# Editing a minibinder against an Erythrobacteraceae terminase

The target is a terminase from Erythrobacteraceae, possibly a single domain of it.

Target sequence: MPKRTKRTKLRPEQKATERGLTRHWRGLFLETLAETSNVSEAARVSGASPSRAYKLRRENTEFRKNWGAALLEGYEHLEMETLERLRFGTSPDDRKFDIPNALRLLTVHRESAAKEKARRGKRDKDAVLASLNAKLDRMRERKAATQLLLTHEGKVHDDRD

Starting binder sequence: MERLIRQLADTARNPRSERLLLEWVRAHVMYAARADGEIREGERLYREIARRFRAEIARRARQ

Modelled complex:
């Protein structure tokens, strides 16, 4: 089987033979969470139930930390896609992207993270402005890189066909 | 600040994207703010950004 399908529980024999897969499920879960910001999808792809993932998050500090990092990465991807669509518009192929909903998700995430930080230090206006500028810069860089890939793929296709 | 305002104005395409872009800015600024006193400072910063951004949009529209 080239890919493990979602399962509620591994059999004892599979656990012994698939020890790497058991540890791999945590990595695969976190990678998928970082790509999609979707716990159900990450559970499905990794082969673990959502209940198992939440249980591990409660019990394991390292997994909880890595879960938070994965969500931050996923929110950064969502943020870049949102900014790109604000800057360049949406194509007919992706009209389903809901910018207002994406902004709500980004807002909820940031407010939750702010509460968790606790009163750590002074707020630096210049750092906030620099962060906003950096995100807009990153959005433009990301878009430019994508355009180069599409151009090269077109050239390669023309050359061979 | 001035660079940010230029970038925001370059990003906005129409009144809808202007509004949504400001919602994004607000979320980011309030994330940096802390409960209590920092919230007021975050609101002041957001209002300054929003005011300058809208002024820049109006300035460009007069051209």
């Amino acid at each position: 089987m080239p890919k493990r399908t979602k399962r509620t529980k591994l059999r004892p024999e599979q656990k012994a033979t698939e020890r790497g897969l058991t540890r791999h499920w945590r990595g695969l879960f976190l990678e998928t969470l970082a790509e999609t910001s979707n716990v159900s999808e990450a559970a499905r792809v990794s082969g673990a139930s959502p209940s198992r993932a939440y249980k591990l998050r409660r019990e394991n500090t390292e997994f909880r930390k890595n879960w938070g990092a994965a969500l931050l990465e996923g929110y950064e991807h969502l943020e870049m896609e949102t900014l790109e669509r604000l800057r360049f518009g949406t194509s007919p192929d992706d009209r389903k992207f809901d910018i207002p909903n994406a902004l709500r998700l980004l807002t909820v995430h940031r407010e939750s993270a702010a509460k968790e930080k606790a009163r750590r230090g002074k707020r630096d206006k210049d750092a906030v402005l620099a962060s906003l500028n950096a995100k807009l810069d990153r959005m433009r860089e990301r878009k430019a890189a994508t355009q180069l890939l599409l151009t090269h793929e077109g050239k390669v296709h023309d050359d061979r066909d | 600040m001035e660079r940010l305002i230029r970038q925001l104005a370059d990003t906005a395409r129409n009144p809808r994207s202007e509004r949504l872009l400001l919602e994004w800015v607000r979320a980011h600024v309030m994330y940096a703010a802390r409960a209590d006193g920092e919230i007021r400072e975050g609101e002041r910063l957001y209002r300054e950004i929003a005011r300058r951004f809208r002024a820049e949009i109006a300035r460009r529209a007069r051209q």

All structures and binding effects described here are predicted by computation, and none is measured.

## The first and second helices

The first variant changes the binder from D to E at position 10, A to N at position 27 and D to E at position 36. Its predicted affinity, set against the starting design, comes out ahead. In the first helix, E10 keeps a backbone hydrogen bond to target R87, and its longer side chain reaches target R140 to form a salt bridge. In the second helix, N27 adds a hydrogen bond to target T107, which alanine only rests against, while E36 makes no lasting contact. Either new bond could contribute. This variant becomes the parent, the design on which further edits are made.

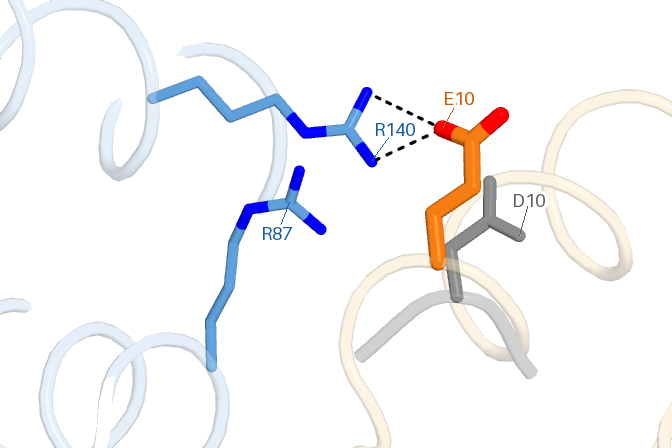
D to E at position 10 beside target R87 and R140, with the old side chain gray, the new one orange and target residues blue. The close-ups each come from a single predicted structure, whose polar contacts are dashed; only those that persist from model to model count as bonds in the text.

With Q to R at position 7, Y to L at position 31 and E to N at position 36, the binder is predicted to hold the target less firmly. Binder Q7 hydrogen bonds to target N133, D137 and R140. Arginine trades that network for a salt bridge to D137 and brings its positive charge near R140. Binder L31 keeps tyrosine's contact with target R110 but exchanges R123 for E111, and N36 reaches target K122 and R123. The cost cannot be assigned to any one edit, and the parent stays.

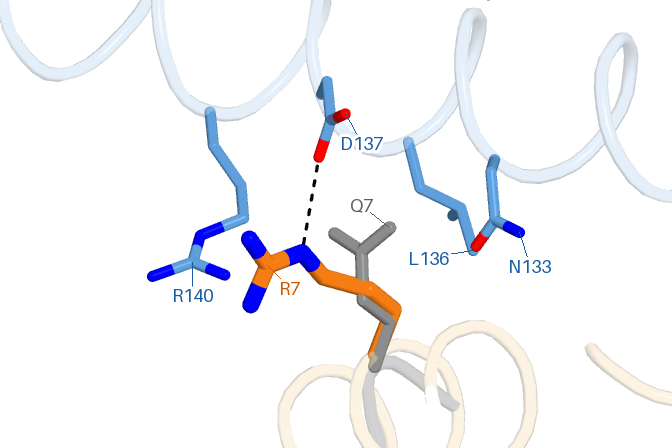
Q to R at position 7, with target N133, L136, D137 and R140.

Once Q to R at position 7, Y to L at position 31 and R to A at position 34 are introduced, the design becomes a far weaker binder in the prediction. In the parent, R34 only grazes target A114 and K115 from the second helix. This variant cannot be placed reliably on the target, and so light a contact does not explain the size of the drop.

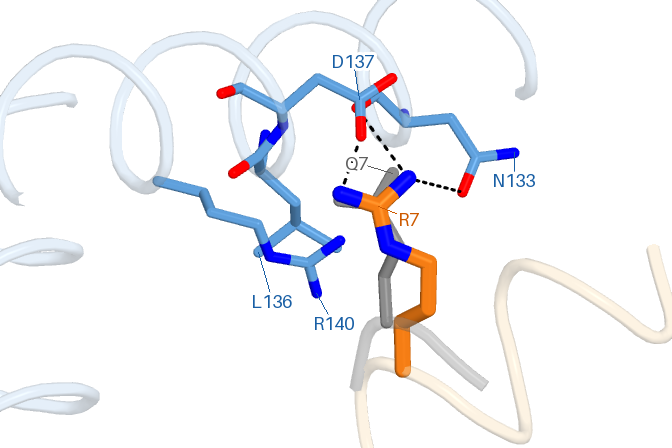
Target N133, L136, D137 and R140 around the Q to R edit at position 7.

## Around target L86, R87 and L136

Combining R to K at position 3, T to L at position 11 and R to D at position 13 is a large predicted loss for binding. The parent's R3 forms a salt bridge with target D137, its T11 lies against target L86 and R87, and its loop residue R13 rests on target R87 and F88. No dependable bound structure emerges. Lysine shortens the reach toward D137 and aspartate lacks arginine's long packing surface, but both are only possible causes.

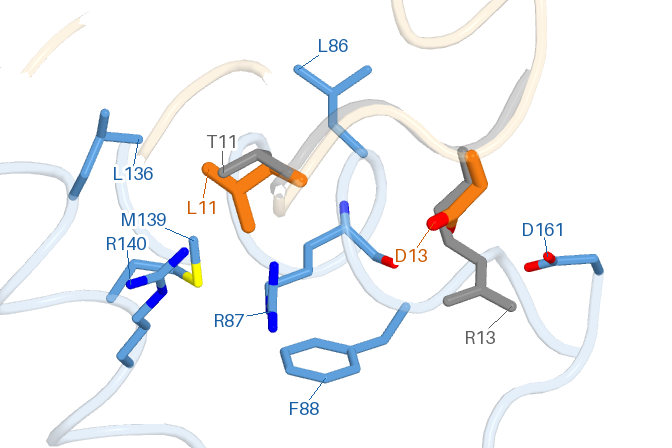
R to D at position 13 and T to L at position 11, overlaid on the parent's pose near target L86, R87 and F88.

The binder with R to V at position 13, L to K at position 20 and L to Q at position 21 is predicted to underperform the parent by a wide margin. Both leucines sit early in the second helix and touch target L86, and L20 also meets target I99 and L103. The new contacts are uncertain, but burying charged or polar groups against this hydrophobic patch is probably costly. Valine may also give up R13's contacts with target R87 and F88.

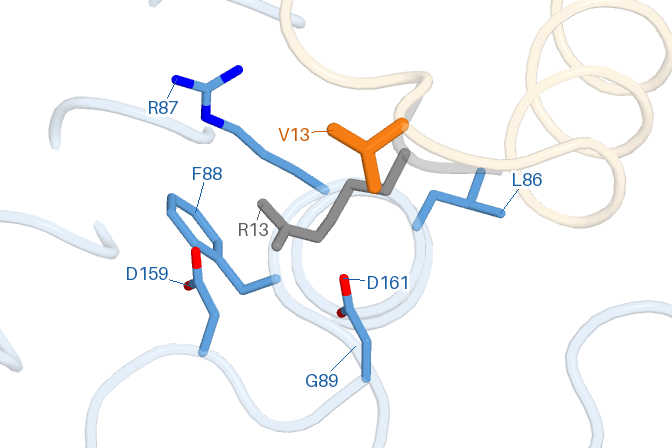
R to V at position 13, overlaid on the parent's pose near target L86, R87, F88 and G89.

When L to V at position 8, A to V at position 32 and R to E at position 34 enter the parent, predicted binding is greatly weakened. Binder L8 sits against target L136, whereas A32 and R34 only skim the surface around target A114. The modelling settles on no clear arrangement. A shorter side chain at position 8 may leave a gap, and valine, which branches close to the backbone, generally suits helices less well than leucine or alanine.

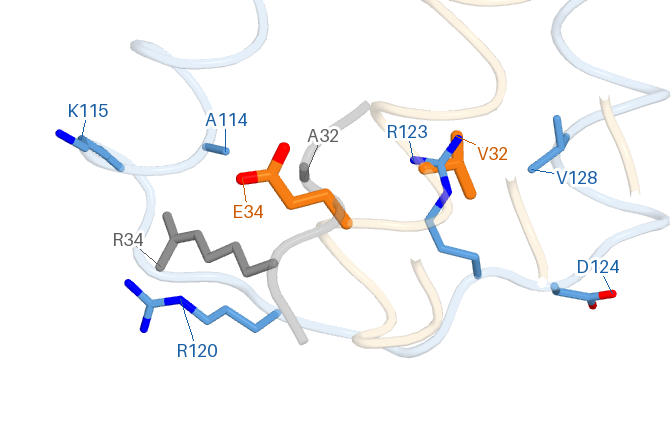
A to V at position 32 and R to E at position 34, overlaid on the parent's pose near target A114, K115 and V128.

## Position 7 and the far end of the second helix

The next variant carries Q to R at position 7, R to A at position 34 and E to N at position 36, and its computed affinity comes out ahead of the parent's. Binder R7 forms a salt bridge with target D137 while still hydrogen bonding to N133 and touching L136. Binder A34 and N36 make only glancing contacts. Elsewhere, binder W24 gains contact with target T82 and a hydrogen bond to the E79 backbone, although binder R3 and E10 lose their salt bridges. Each edit has already appeared in a losing variant, so the combination seems to matter. This is the new parent.

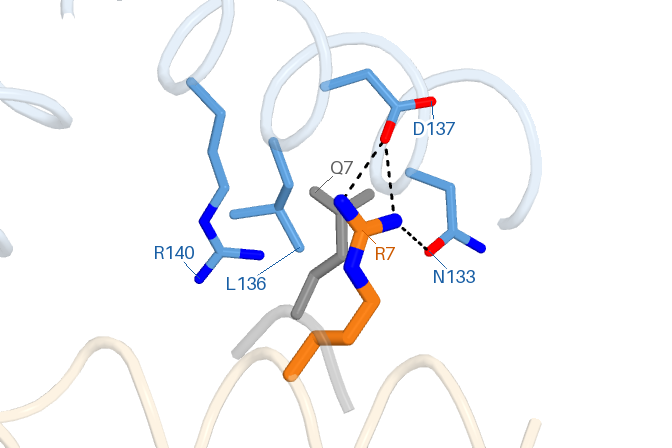
Q to R at position 7, shown among target N133, L136, D137 and R140.

With R to H at position 7, A to D at position 32 and E to Y at position 38, the binder is expected to grip the target less firmly. Binder H7 touches target L136 and R140 but lacks arginine's bonds to N133 and D137. In a binder loop, Y38 gives up glutamate's salt bridge to target K125, while D32 sets a charge against hydrophobic target V128, where alanine sits in the parent. Any of these could contribute, and none is kept.

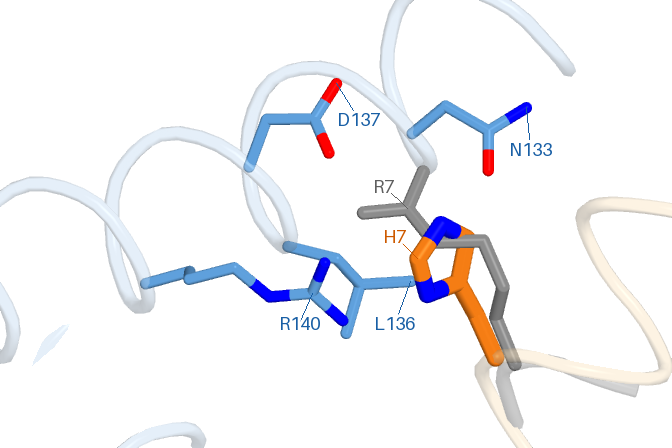
R to H at position 7, with target N133, L136, D137 and R140.

## The middle of the second helix and its neighbours

Once S to W at position 17, W to L at position 24 and H to T at position 28 are made, the design is modelled as a much weaker binder. The parent's S17 hardly reaches target L86, but its W24 nestles among target E79, T82, L83, L86, L103, L132 and K135. One turn along, binder H28 hydrogen bonds to target E79 and S131. The variant has no trustworthy placement, plausibly because leucine and threonine are too small to fill this site and preserve its bonds.

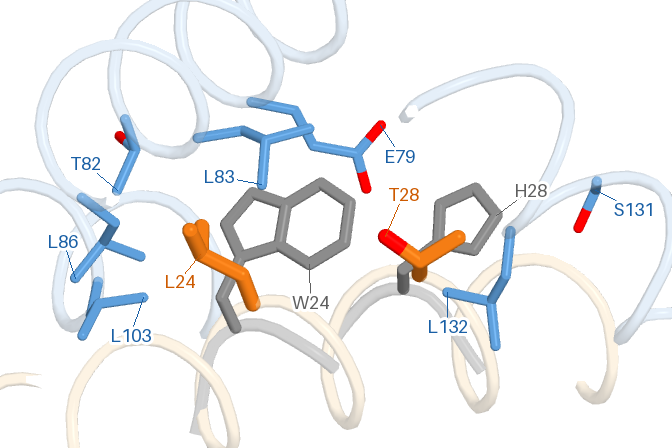
W to L at position 24 and H to T at position 28, overlaid on the parent's pose near target E79, L83, S131 and L132.

Changing E to M at position 10, M to E at position 30 and L to I at position 45 is a large loss for computed binding. Position 10 brushes target R87 either way. Binder E30 keeps methionine's contact with target R110 and adds a salt bridge, while I45, in the third helix, keeps target V128 and exchanges L129 for K125. Hydrogen bonds shift at binder R13 and N27, but the contacts do not account for so large a drop. A new salt bridge does not guarantee a better design.

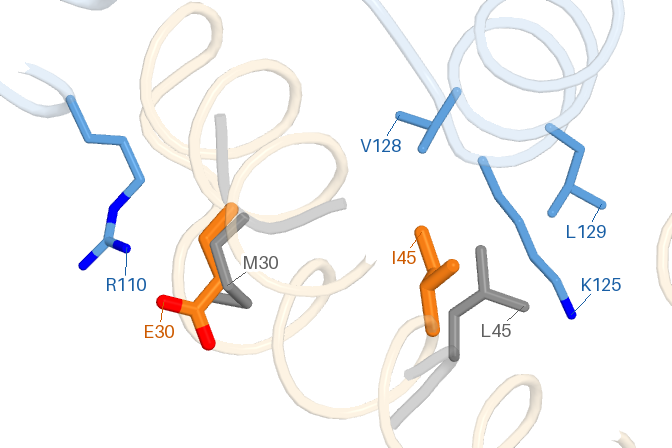
L to I at position 45 and M to E at position 30, with target R110, K125, V128 and L129.

The binder with T to Q at position 11, N to M at position 27 and N to Y at position 36 falls far short of the parent in predicted binding. The parent's T11 touches target R87, and its N36 makes little contact. Its N27 now hydrogen bonds to target Y75 and R110, a role that methionine is poorly equipped to fill. That explanation is tentative, since the variant's position on the target is unresolved.

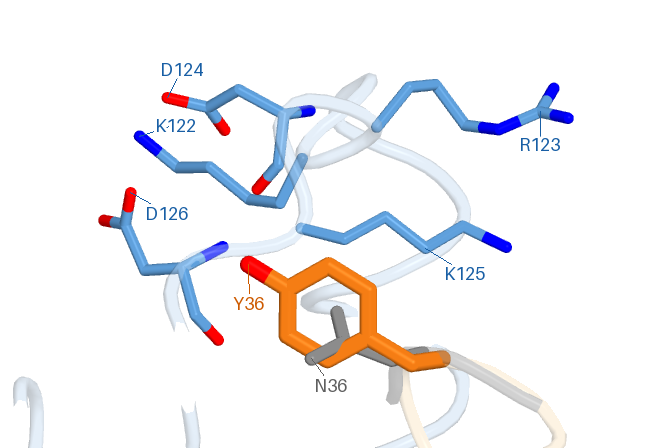
N to Y at position 36, overlaid on the parent's pose near target K122, R123, K125 and D126.

When R to K at position 7, E to A at position 10 and L to I at position 21 are introduced, modelled binding is sharply weakened, and no credible complex emerges. Lysine keeps the charge but may not engage target N133 and D137 together as arginine does, and isoleucine presents a different shape to target L86. Alanine replaces a glutamate that only brushes target R87. Even mild-looking edits can be costly together.

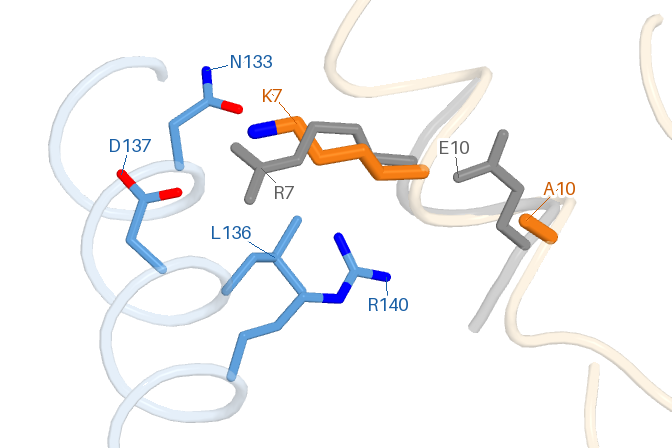
R to K at position 7 and E to A at position 10, overlaid on the parent's pose near target N133, D137 and R140.

For W to N at position 24, N to I at position 27 and A to H at position 32, predicted affinity comes out far behind the parent's. The new contacts cannot be read with confidence. Asparagine presumably leaves much of tryptophan's leucine-lined site empty, isoleucine has no side-chain hydrogen bonds to offer target Y75 or R110, and histidine may crowd target V128.

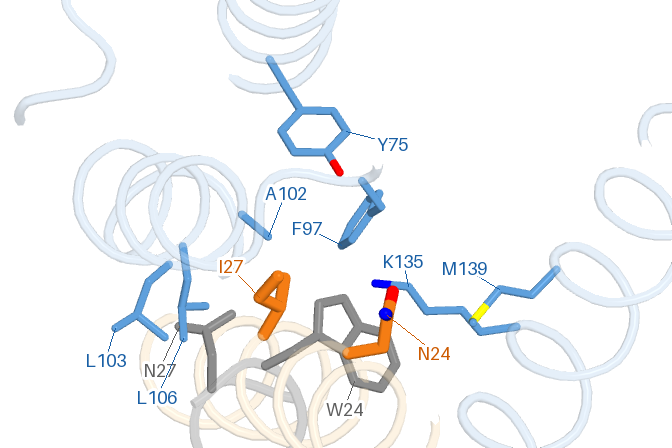
W to N at position 24 and N to I at position 27, with target Y75, L103, L106 and K135.

## Position 31 and the surrounding hydrophobic contacts

With T to I at position 11, Y to L at position 31 and I to P at position 39, the binder is predicted to hold the target more firmly. Binder I11 keeps target R87 and adds L86, a suitable partner for a nonpolar side chain. Binder L31 loses tyrosine's hydrogen bond to target E76, but retains Y75, R110, A113 and A114 and adds K117. Position 39, at the start of the third helix, has no steady contact before or after. Because L31 also appears in earlier losing variants, its value may depend on its companions. All three edits pass into the new parent.

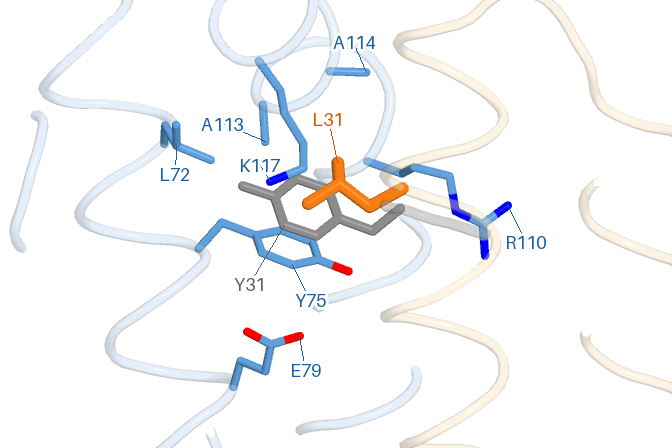
Y to L at position 31, with target Y75, R110, A113, A114 and K117.

Once L to I at position 4, L to Y at position 31 and L to R at position 45 are introduced, the design is expected to be a weaker binder. Binder Y31 regains its hydrogen bond to target E76, and I4 and R45 both add contact with target L129. However, binder R7 loses a hydrogen bond to target N133, and binder N27 loses its bond to target T107. Those losses, or R45's charge beside hydrophobic target V128 and L129, may outweigh the additions. The parent stays.

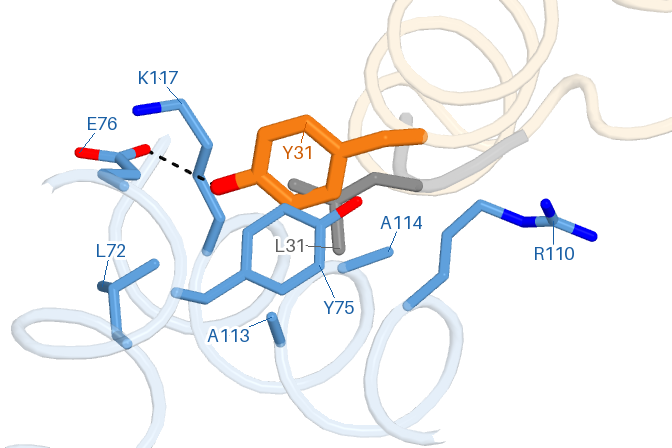
L to Y at position 31, with target Y75, E76, R110 and K117.

Together, E to S at position 10, L to Y at position 20 and L to I at position 31 are a large predicted loss for binding. The binder shifts, and none of the new residues keeps a steady contact. Gone are E10's salt bridge to target R140, L20's packing against target I99 and L103, and L31's contacts around target Y75 and A114. Tyrosine's bulk or isoleucine's branching could prompt the shift.

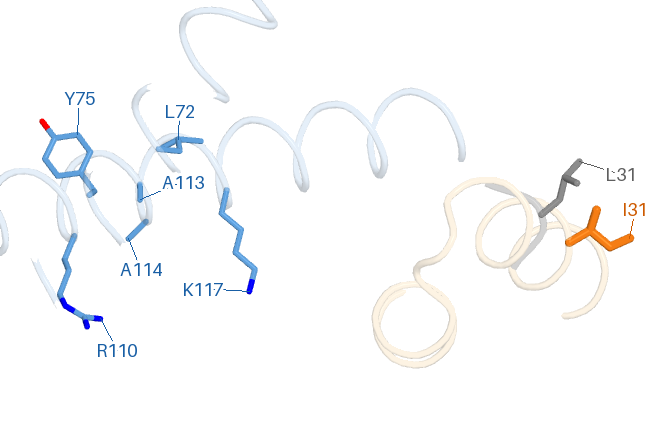
L to I at position 31, with target Y75, R110, A113, A114 and K117.

The binder with R to H at position 16, L to V at position 31 and E to H at position 41 is computed to underperform the parent badly. Binder H16 loses a faint contact with target P100, H41 gains one with target K125, and V31 touches the same target residues as leucine. Valine may fill the space less well, but the contacts leave the size of the loss unexplained.

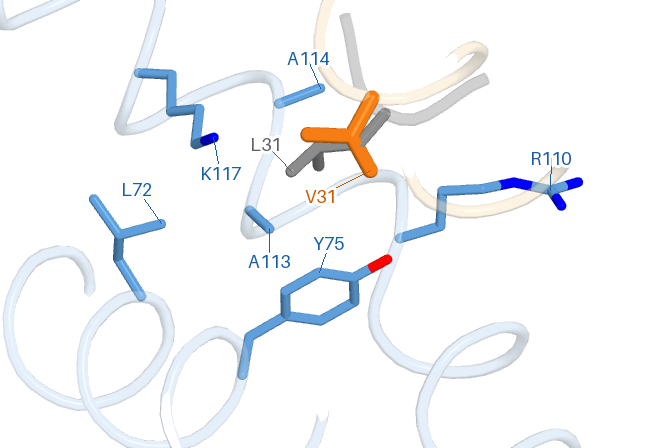
L to V at position 31, with target Y75, R110, A113, A114 and K117.

When R to Y at position 3, L to P at position 20 and L to E at position 45 enter the parent, predicted binding is severely weakened. Binder Y3 touches target N133 but loses arginine's salt bridge to D137. Binder P20 scarcely reaches target I99 and L103, which leucine covers, and proline may also distort the second helix. Binder E45 stays against hydrophobic target V128 but brings a charge there.

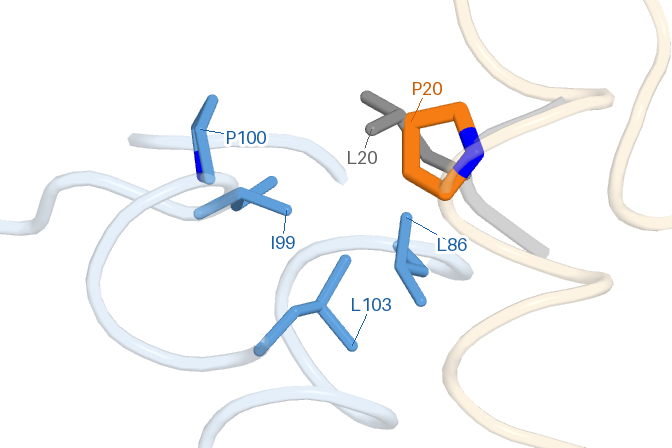
L to P at position 20, with target L86, I99, P100 and L103.

## What this target wants from a binder

The best design overall is the last parent, which differs from the start by R7, E10, I11, N27, L31, A34, N36 and P39. It is predicted to bind far better than the starting design, with a confidently modelled interface.

Final binder sequence: MERLIRRLAEIARNPRSERLLLEWVRNHVMLAAAANGEPREGERLYREIARRFRAEIARRARQ

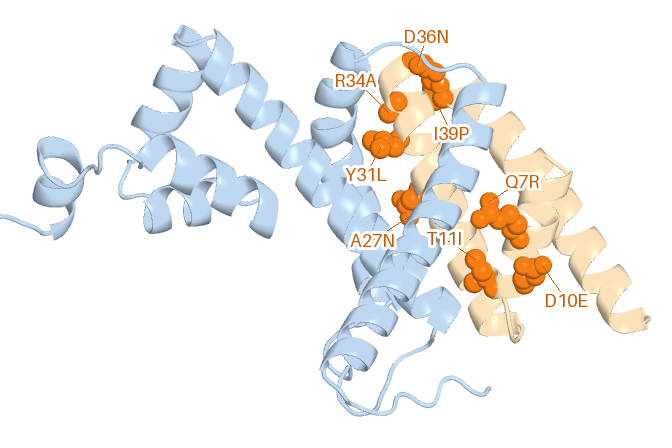
The final complex, with the target pale blue, the binder pale orange and side chains that differ from the start as orange spheres.

Since the edits always come in groups, preferences at single positions are inferences. The predictions favor a second helix built around a large aromatic residue, W24, set among target L83, L86, L103 and L132. Beside it they favor hydrogen-bonding side chains, with binder H28 facing target E79 and S131 and binder N27 facing target T107 and R110. Leucine suits positions 20 and 21 and, in the final context, position 31.

Along the first helix, the predictions favor R3 and R7 near target N133 and D137, E10 within reach of target R140, and nonpolar side chains at positions 4, 8 and 11. In the third helix, hydrophobic L45 and I49 cover target V128 and L129.

The predictions go against variants that shrink W24, make position 27 nonpolar, put charge against the target's hydrophobic patches, place proline at position 20, or swap interface leucines for valine or isoleucine.